The target here is an AlpA family transcriptional regulator from an unclassified tailed phage (Caudoviricetes), and the sequence may be only one domain of it. The binder is a nanobody (VHH). Residue numbers simply count along each chain as shown, so they don't follow an antibody numbering scheme.

Target sequence: MNPAVQFREQYVTSGEIQRRVGISRSALTQAVQAGKFPAPMDLEERLHIWSRAEVEGNIAAWAKARNQNK

Starting nanobody: EVQLVESGGGLVQPGGSLRLSCAASGRISDILVVGWFRQAPGQEREFVALIILALGKADYSDSAKGRFTISRDNAKNTVYLQMNSLKPEDTGVYFCAAIDIDDLDKSYWGQGTQVTVSS

The site combines a helical stretch (P3, A4, Q6, F7, R8, Q10), strand residues (Y11, T13, M41, D42, L43, R46, L47, S51) and loop residues M1, N2 and E44. It is a greasy surface with two positive charges, R8 and R46, and one negative charge, E44, among its contacts. In the starting model, the binder's D30 (CDR1) and D102 (CDR3) formed salt bridges with R46, and D105 (CDR3) formed one with R8. L32, V33, I52, L55, I99, I101 and L104 covered much of the greasy surface.

Nothing here was measured in a lab: the structures are predictions, and each edit was judged by how a structure prediction model scored the interface. Each candidate was built on the incumbent, meaning the best design up to that point.

## Candidate 1: A54K + K57R

This candidate paired two CDR2 edits, A54K and K57R. It was more likely to bind than the starting design, by the model, and became the incumbent. A54 had only touched the target's E44. K54 reached L43 as well and formed a salt bridge with E44, though it also sat near the like-charged R46. At 57, K had rested on Y11, while R57 hydrogen-bonded to Y11 and also contacted M41. The added contacts at both positions probably helped, but the two edits were not separated.

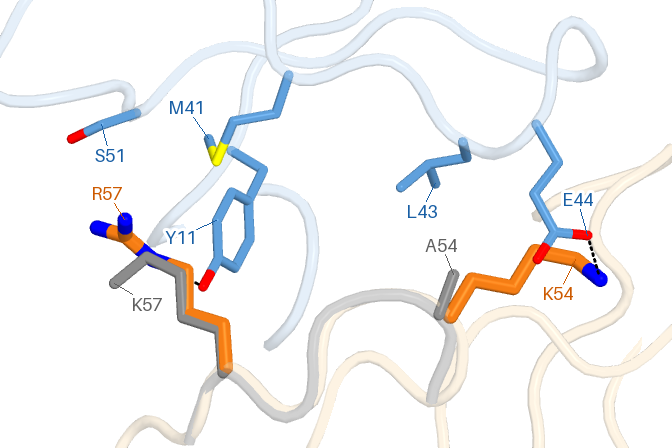
Close-up of A54K and K57R, with the old side chains in gray, the new ones in orange and target residues Y11, M41, L43, E44 and S51 in blue. Each close-up shows one of several predicted models, with close polar atoms joined by dashes; only those that persist from model to model count as bonds in the text.

## Candidate 2: L32H + I52R + D102G + D105Q

Four edits came together: L32H in CDR1, I52R in CDR2, and D102G and D105Q in CDR3. The result was far inferior by the score, so the incumbent stayed. L32 had covered F7 and L47, I52 had covered F7, Y11 and L43, and the two aspartates had paired with R46 and R8. The model could not place the new complex with confidence, so no new contacts can be read. Swapping two greasy side chains for polar ones and removing two negative charges that faced arginines is a likely cause, though no single edit can be blamed.

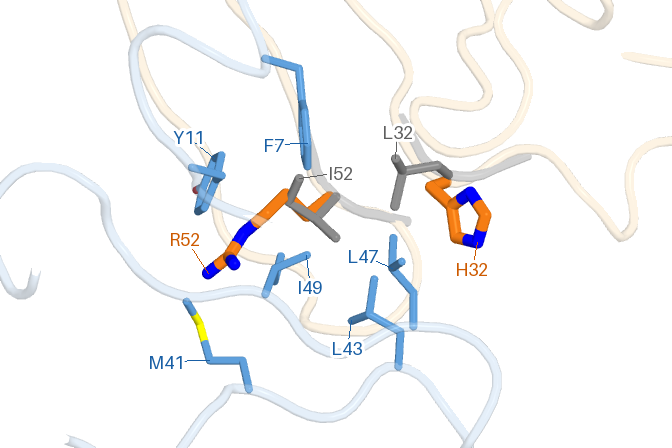
Close-up of L32H and I52R, with the variant laid onto the earlier design's pose, near target residues F7, Y11, M41, L43, L47 and I49.

## Candidate 3: L32K + K54N + D105H + S107L

The edits were L32K in CDR1, K54N in CDR2, and D105H and S107L in CDR3. Predicted affinity decreased sharply, and the incumbent was kept. Before the change, L32 lay against F7 and L47, K54 paired with E44, D105 paired with R8, and S107 touched P3. Again the model gave no trustworthy placement. The loss of the acid facing R8 may have contributed, but the group can't be untangled.

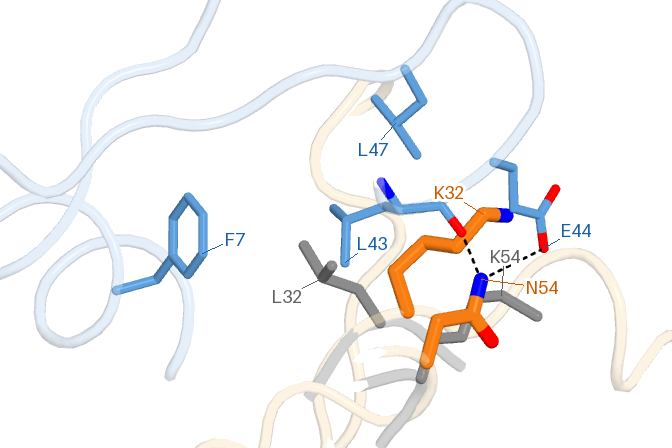
Close-up of L32K and K54N, near target residues F7, L43, E44 and L47.

## Candidate 4: V33W + L104M

Here V33W in CDR1 was joined to L104M in CDR3. The pair came out far behind in the prediction, leaving the incumbent in place. V33 had rested on F7, and W33 touched both F7 and P3. M104 kept L104's contact with F7. Elsewhere, L50 lost Q6 and A97 lost P3. One inference is that the bulky tryptophan crowded its neighbours, although L104M could share the blame.

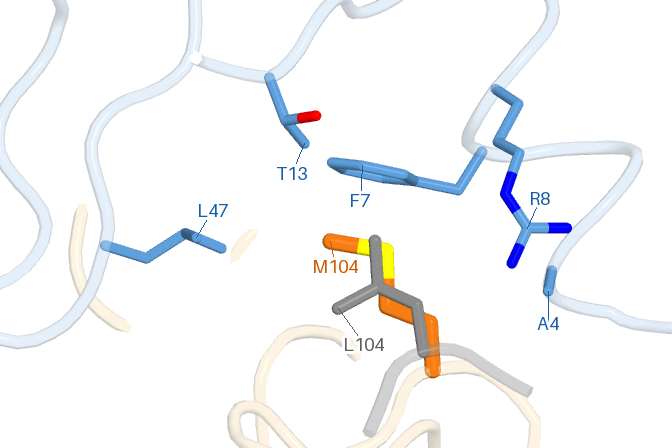
Close-up of L104M, near target residues A4, F7, R8, T13 and L47.

## Candidate 5: L50F

This was a single CDR2 edit, L50F. Its score was essentially level with the incumbent's, so it was not carried forward. L50 had touched only Q6, whereas F50 spread over Q6, F7, Q10 and Y11. Against that, A97 in CDR3 let go of P3. The larger aromatic ring evidently suited the surface, but the wider contact brought no predicted gain by itself.

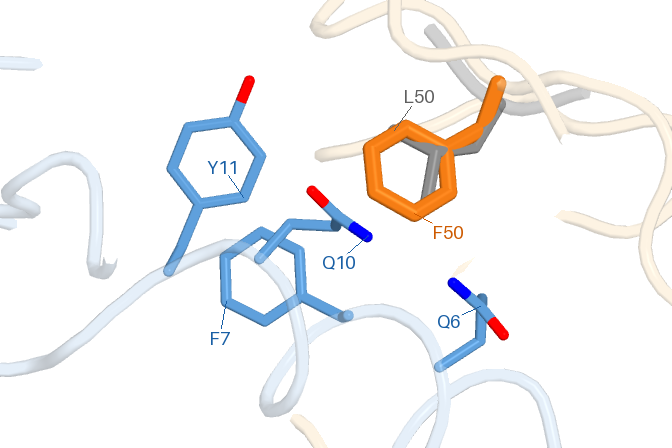
Close-up of L50F, near target residues Q6, F7, Q10 and Y11.

## Candidate 6: I28T

I28T was a lone edit in CDR1. By the model, it left the likelihood of binding about where it was, and the incumbent stood. Neither I28 nor T28 made a lasting contact with the target, which fits the flat result.

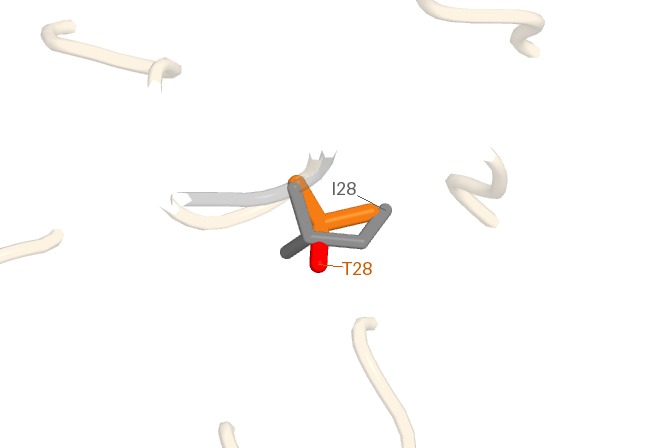
Close-up of I28T, where no target residue is close enough to be drawn.

## Candidate 7: S29T + L104R

S29T in CDR1 came with L104R in CDR3. This candidate was much less likely to bind, by the model, and was dropped. The backbone of S29 had hydrogen-bonded to R46, and L104 had covered F7. Neither T29 nor R104 held a steady contact. In CDR2, I52 lost L43 and K54 lost its packing against L43 and E44, while L55 picked up D42. A charged arginine is a poor stand-in for a leucine resting on phenylalanine, which may explain part of the drop.

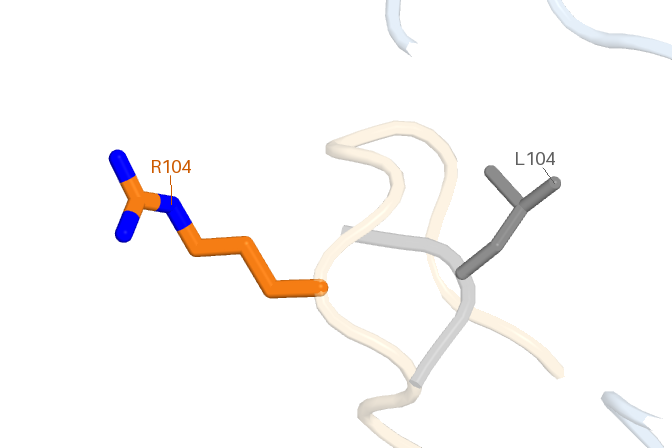
Close-up of L104R, with the old binder laid onto the new pose and no target residue close enough to be drawn.

## Candidate 8: I52Q + K54Y

Both edits, I52Q and K54Y, fell in CDR2. The pair was far inferior by the score, and the incumbent remained. I52 had packed against F7, Y11 and L43, while Q52 made only marginal contact with Y11, L43 and I49. Y54 gave up the salt bridge with E44 but still covered L43 and E44, and it hydrogen-bonded to R46. Nearby R57 lost its contacts with Y11 and M41, while F37 and W109 gained N2. Putting a polar side chain at a greasy spot is the likelier problem, though the edits weren't tested apart.

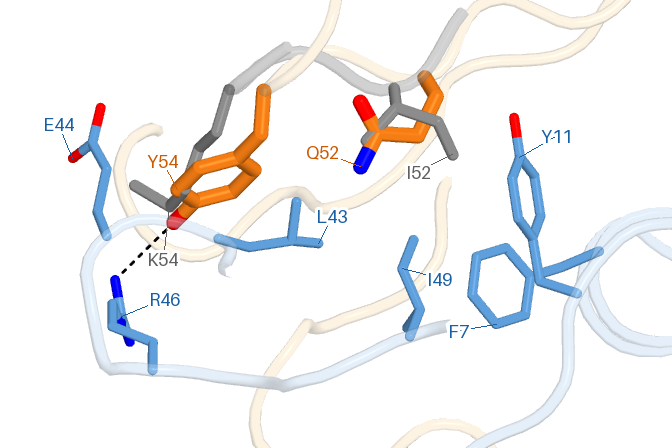
Close-up of I52Q and K54Y, near target residues F7, Y11, L43, E44, R46 and I49.

## Candidate 9: L55Q + I99F + L104M + S107T

L55Q in CDR2 was combined with three CDR3 edits, I99F, L104M and S107T. The set fell far behind in the prediction, so nothing was carried forward. In the incumbent, L55 covered M41 and L43, I99 and S107 touched P3, and L104 rested on F7. No reliable pose came back for the new version. L55Q put a polar group against a greasy patch, which may have hurt, but the other three edits can't be cleared.

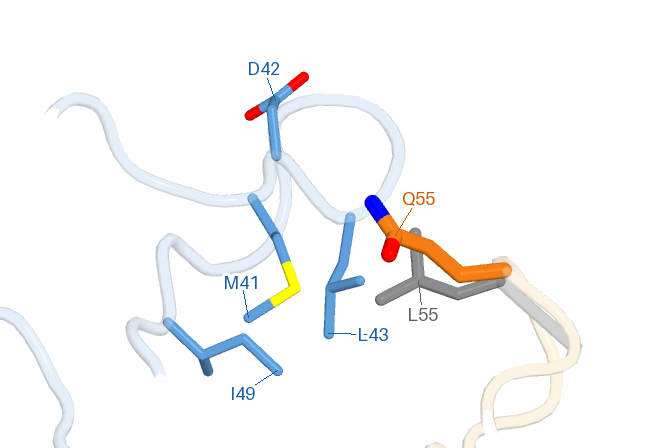
Close-up of L55Q, with the variant laid onto the earlier design's pose, near target residues M41, D42, L43 and I49.

## Candidate 10: I28T + L53P + K54Q + S107D

This candidate carried I28T in CDR1, L53P and K54Q in CDR2, and S107D in CDR3. Predicted affinity hardly moved, and the incumbent was retained. Positions 28 and 53 made no steady contact before or after. Q54 lost the salt bridge with E44 but still lay against L43 and E44. D107 only grazed N2 and P3, where S107 had packed on P3. F37 and W109 gained N2, and I52 lost F7. Lysine's charge at 54 therefore seems dispensable, perhaps because R46 lies close by.

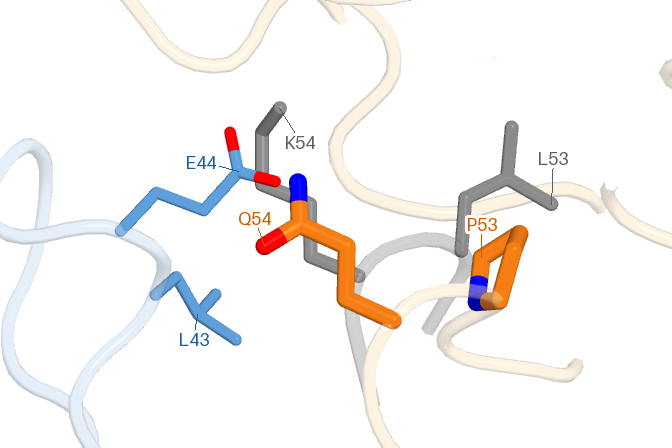
Close-up of L53P and K54Q, near target residues L43 and E44.

## Candidate 11: R57S

R57S was a single CDR2 edit. It was inferior by the score, and the incumbent held. R57 had hydrogen-bonded to Y11 and packed on Y11 and M41, while S57 made only slight contact with Y11. I52 also lost L43, and D59 lost its packing on Y11. Serine is probably too short to replace arginine's reach here.

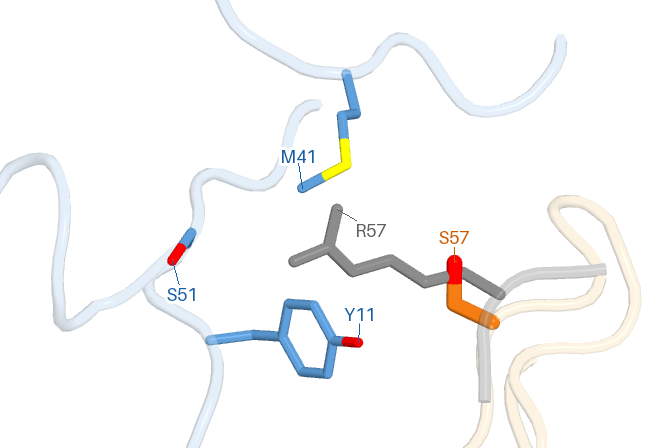
Close-up of R57S, near target residues Y11, M41 and S51.

## Candidate 12: L50F + K54Q + L55I + I99L

Three CDR2 edits, L50F, K54Q and L55I, were joined by I99L in CDR3. The combination came out ahead in the prediction and became the incumbent. F50 again covered Q6, F7, Q10 and Y11, Q54 kept L43 and E44 without the salt bridge, and I55 held the same M41 and L43 contacts as L55. I99 had touched only P3, while L99 reached P3, A4 and F7. F37 and W109 gained N2, and the backbone of L104 hydrogen-bonded to R8, while I52 and L104 both lost F7. Broader greasy contact around F7 from F50 and L99 may explain the gain. L50F alone had been neutral, so the benefit lay in the other edits or in the combination.

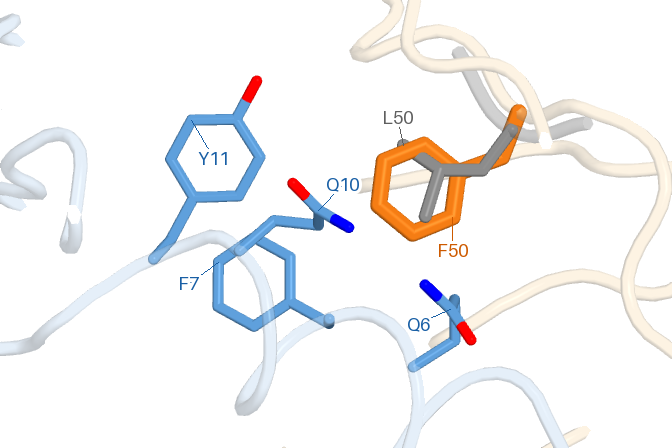
Close-up of L50F, near target residues Q6, F7, Q10 and Y11.

## Candidate 13: F50T + I52Y + R57T + L99T

The edits were F50T, I52Y and R57T in CDR2, with L99T in CDR3. This version was far less likely to bind, by the model, and the incumbent stayed. F50 and L99 had covered F7 and its neighbours, I52 had packed on Y11 and L43, and R57 had hydrogen-bonded to Y11. The model could no longer settle on a placement. Three threonines offer much less surface than the side chains they replaced, a plausible but unproven cause.

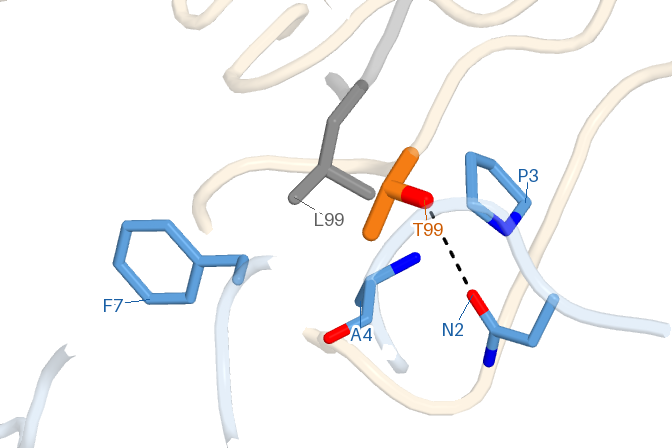
Close-up of L99T, near target residues N2, P3, A4 and F7.

## Candidate 14: I101T

Only one CDR3 residue changed, by I101T. Predicted affinity dropped heavily, and the incumbent was kept. I101 had covered R46 and L47, while T101 kept R46 but lost L47. F37 gained Q6, which did not make up for it. The smaller, more polar threonine seems a poor match for L47.

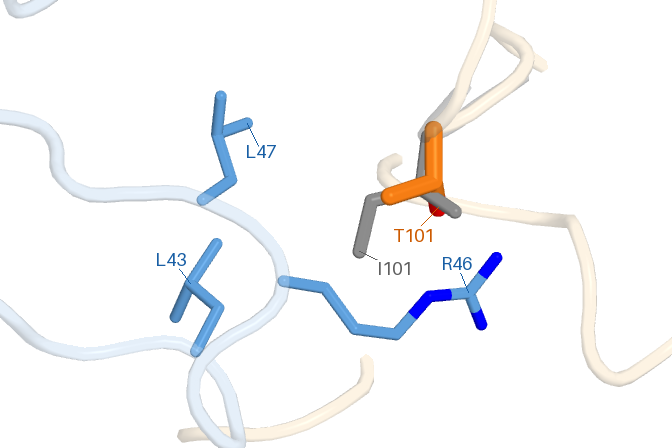
Close-up of I101T, near target residues L43, R46 and L47.

## Candidate 15: V33L

V33L was a single CDR1 edit. It was superior by the score and became the incumbent. Both V33 and L33 packed on F7, and I52 in CDR2 regained its own contact with F7. Leucine's slightly larger greasy side chain may fill this spot better, though the listed contacts changed little.

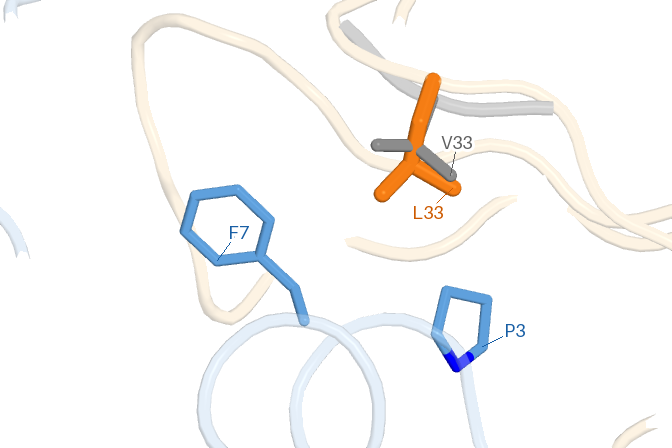
Close-up of V33L, near target residues P3 and F7.

## Candidate 16: I101Y + D105E

Two CDR3 edits were paired, I101Y and D105E. The pair came out behind in the prediction, so the incumbent was unchanged. Y101 kept R46 and L47 and added a hydrogen bond to the backbone of L43, and E105 preserved the salt bridge with R8. However, D30 lost its salt bridge with R46, and L104 lost both its backbone hydrogen bond to R8 and its packing on L47. The larger side chains may have disturbed these neighbours, but which edit did so is unknown.

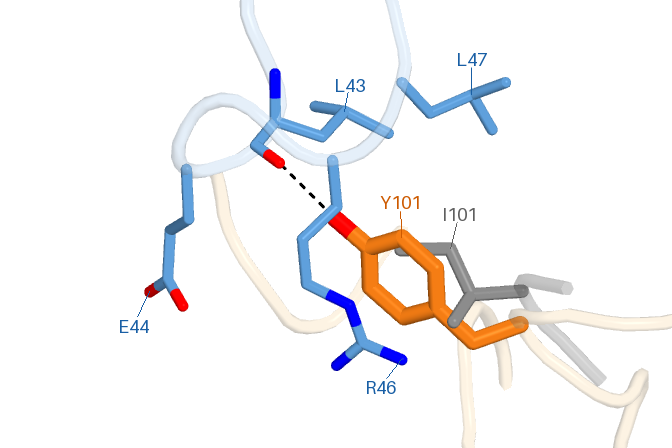
Close-up of I101Y, near target residues L43, E44, R46 and L47.

## The overall best

The best design was candidate 15, which differs from the start by V33L, L50F, A54Q, L55I, K57R and I99L. By the model, it was far more likely to bind than the starting nanobody.

Final nanobody: EVQLVESGGGLVQPGGSLRLSCAASGRISDILLVGWFRQAPGQEREFVAFIILQIGRADYSDSAKGRFTISRDNAKNTVYLQMNSLKPEDTGVYFCAALDIDDLDKSYWGQGTQVTVSS

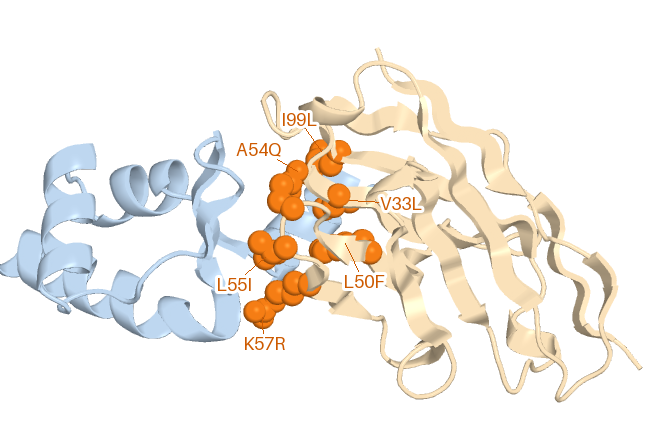
The whole final complex, with the target in pale blue, the binder in pale orange and the side chains that differ from the start as orange spheres.

## What this target wants from a binder

The predictions favor greasy side chains around F7, L43 and L47. The clearest evidence is at 101, where I was strongly preferred to T, and at 33, where L beat V. L also held up at 32 and 104, I at 52, and I or L at 55; every replacement tried at 32, 52 and 104, and the polar Q at 55, appeared only in groups that scored far worse. F at 50 was harmless alone and, like L at 99, part of a winning set.

At 57, a long side chain that can hydrogen-bond to Y11 is favored: R clearly beat S. Acids at 30, 102 and 105 suit R46 and R8. Removing the acid at 102 or 105 happened only in groups that fell far behind, so that lesson is likely rather than isolated. Position 54 accepted K or Q, and 28 looked free to vary.

What to avoid, on these predictions, is polar or charged side chains on the greasy patch, a short residue at 57, and probably extra bulk such as W at 33 or Y at 101, though those two were tested only alongside other edits.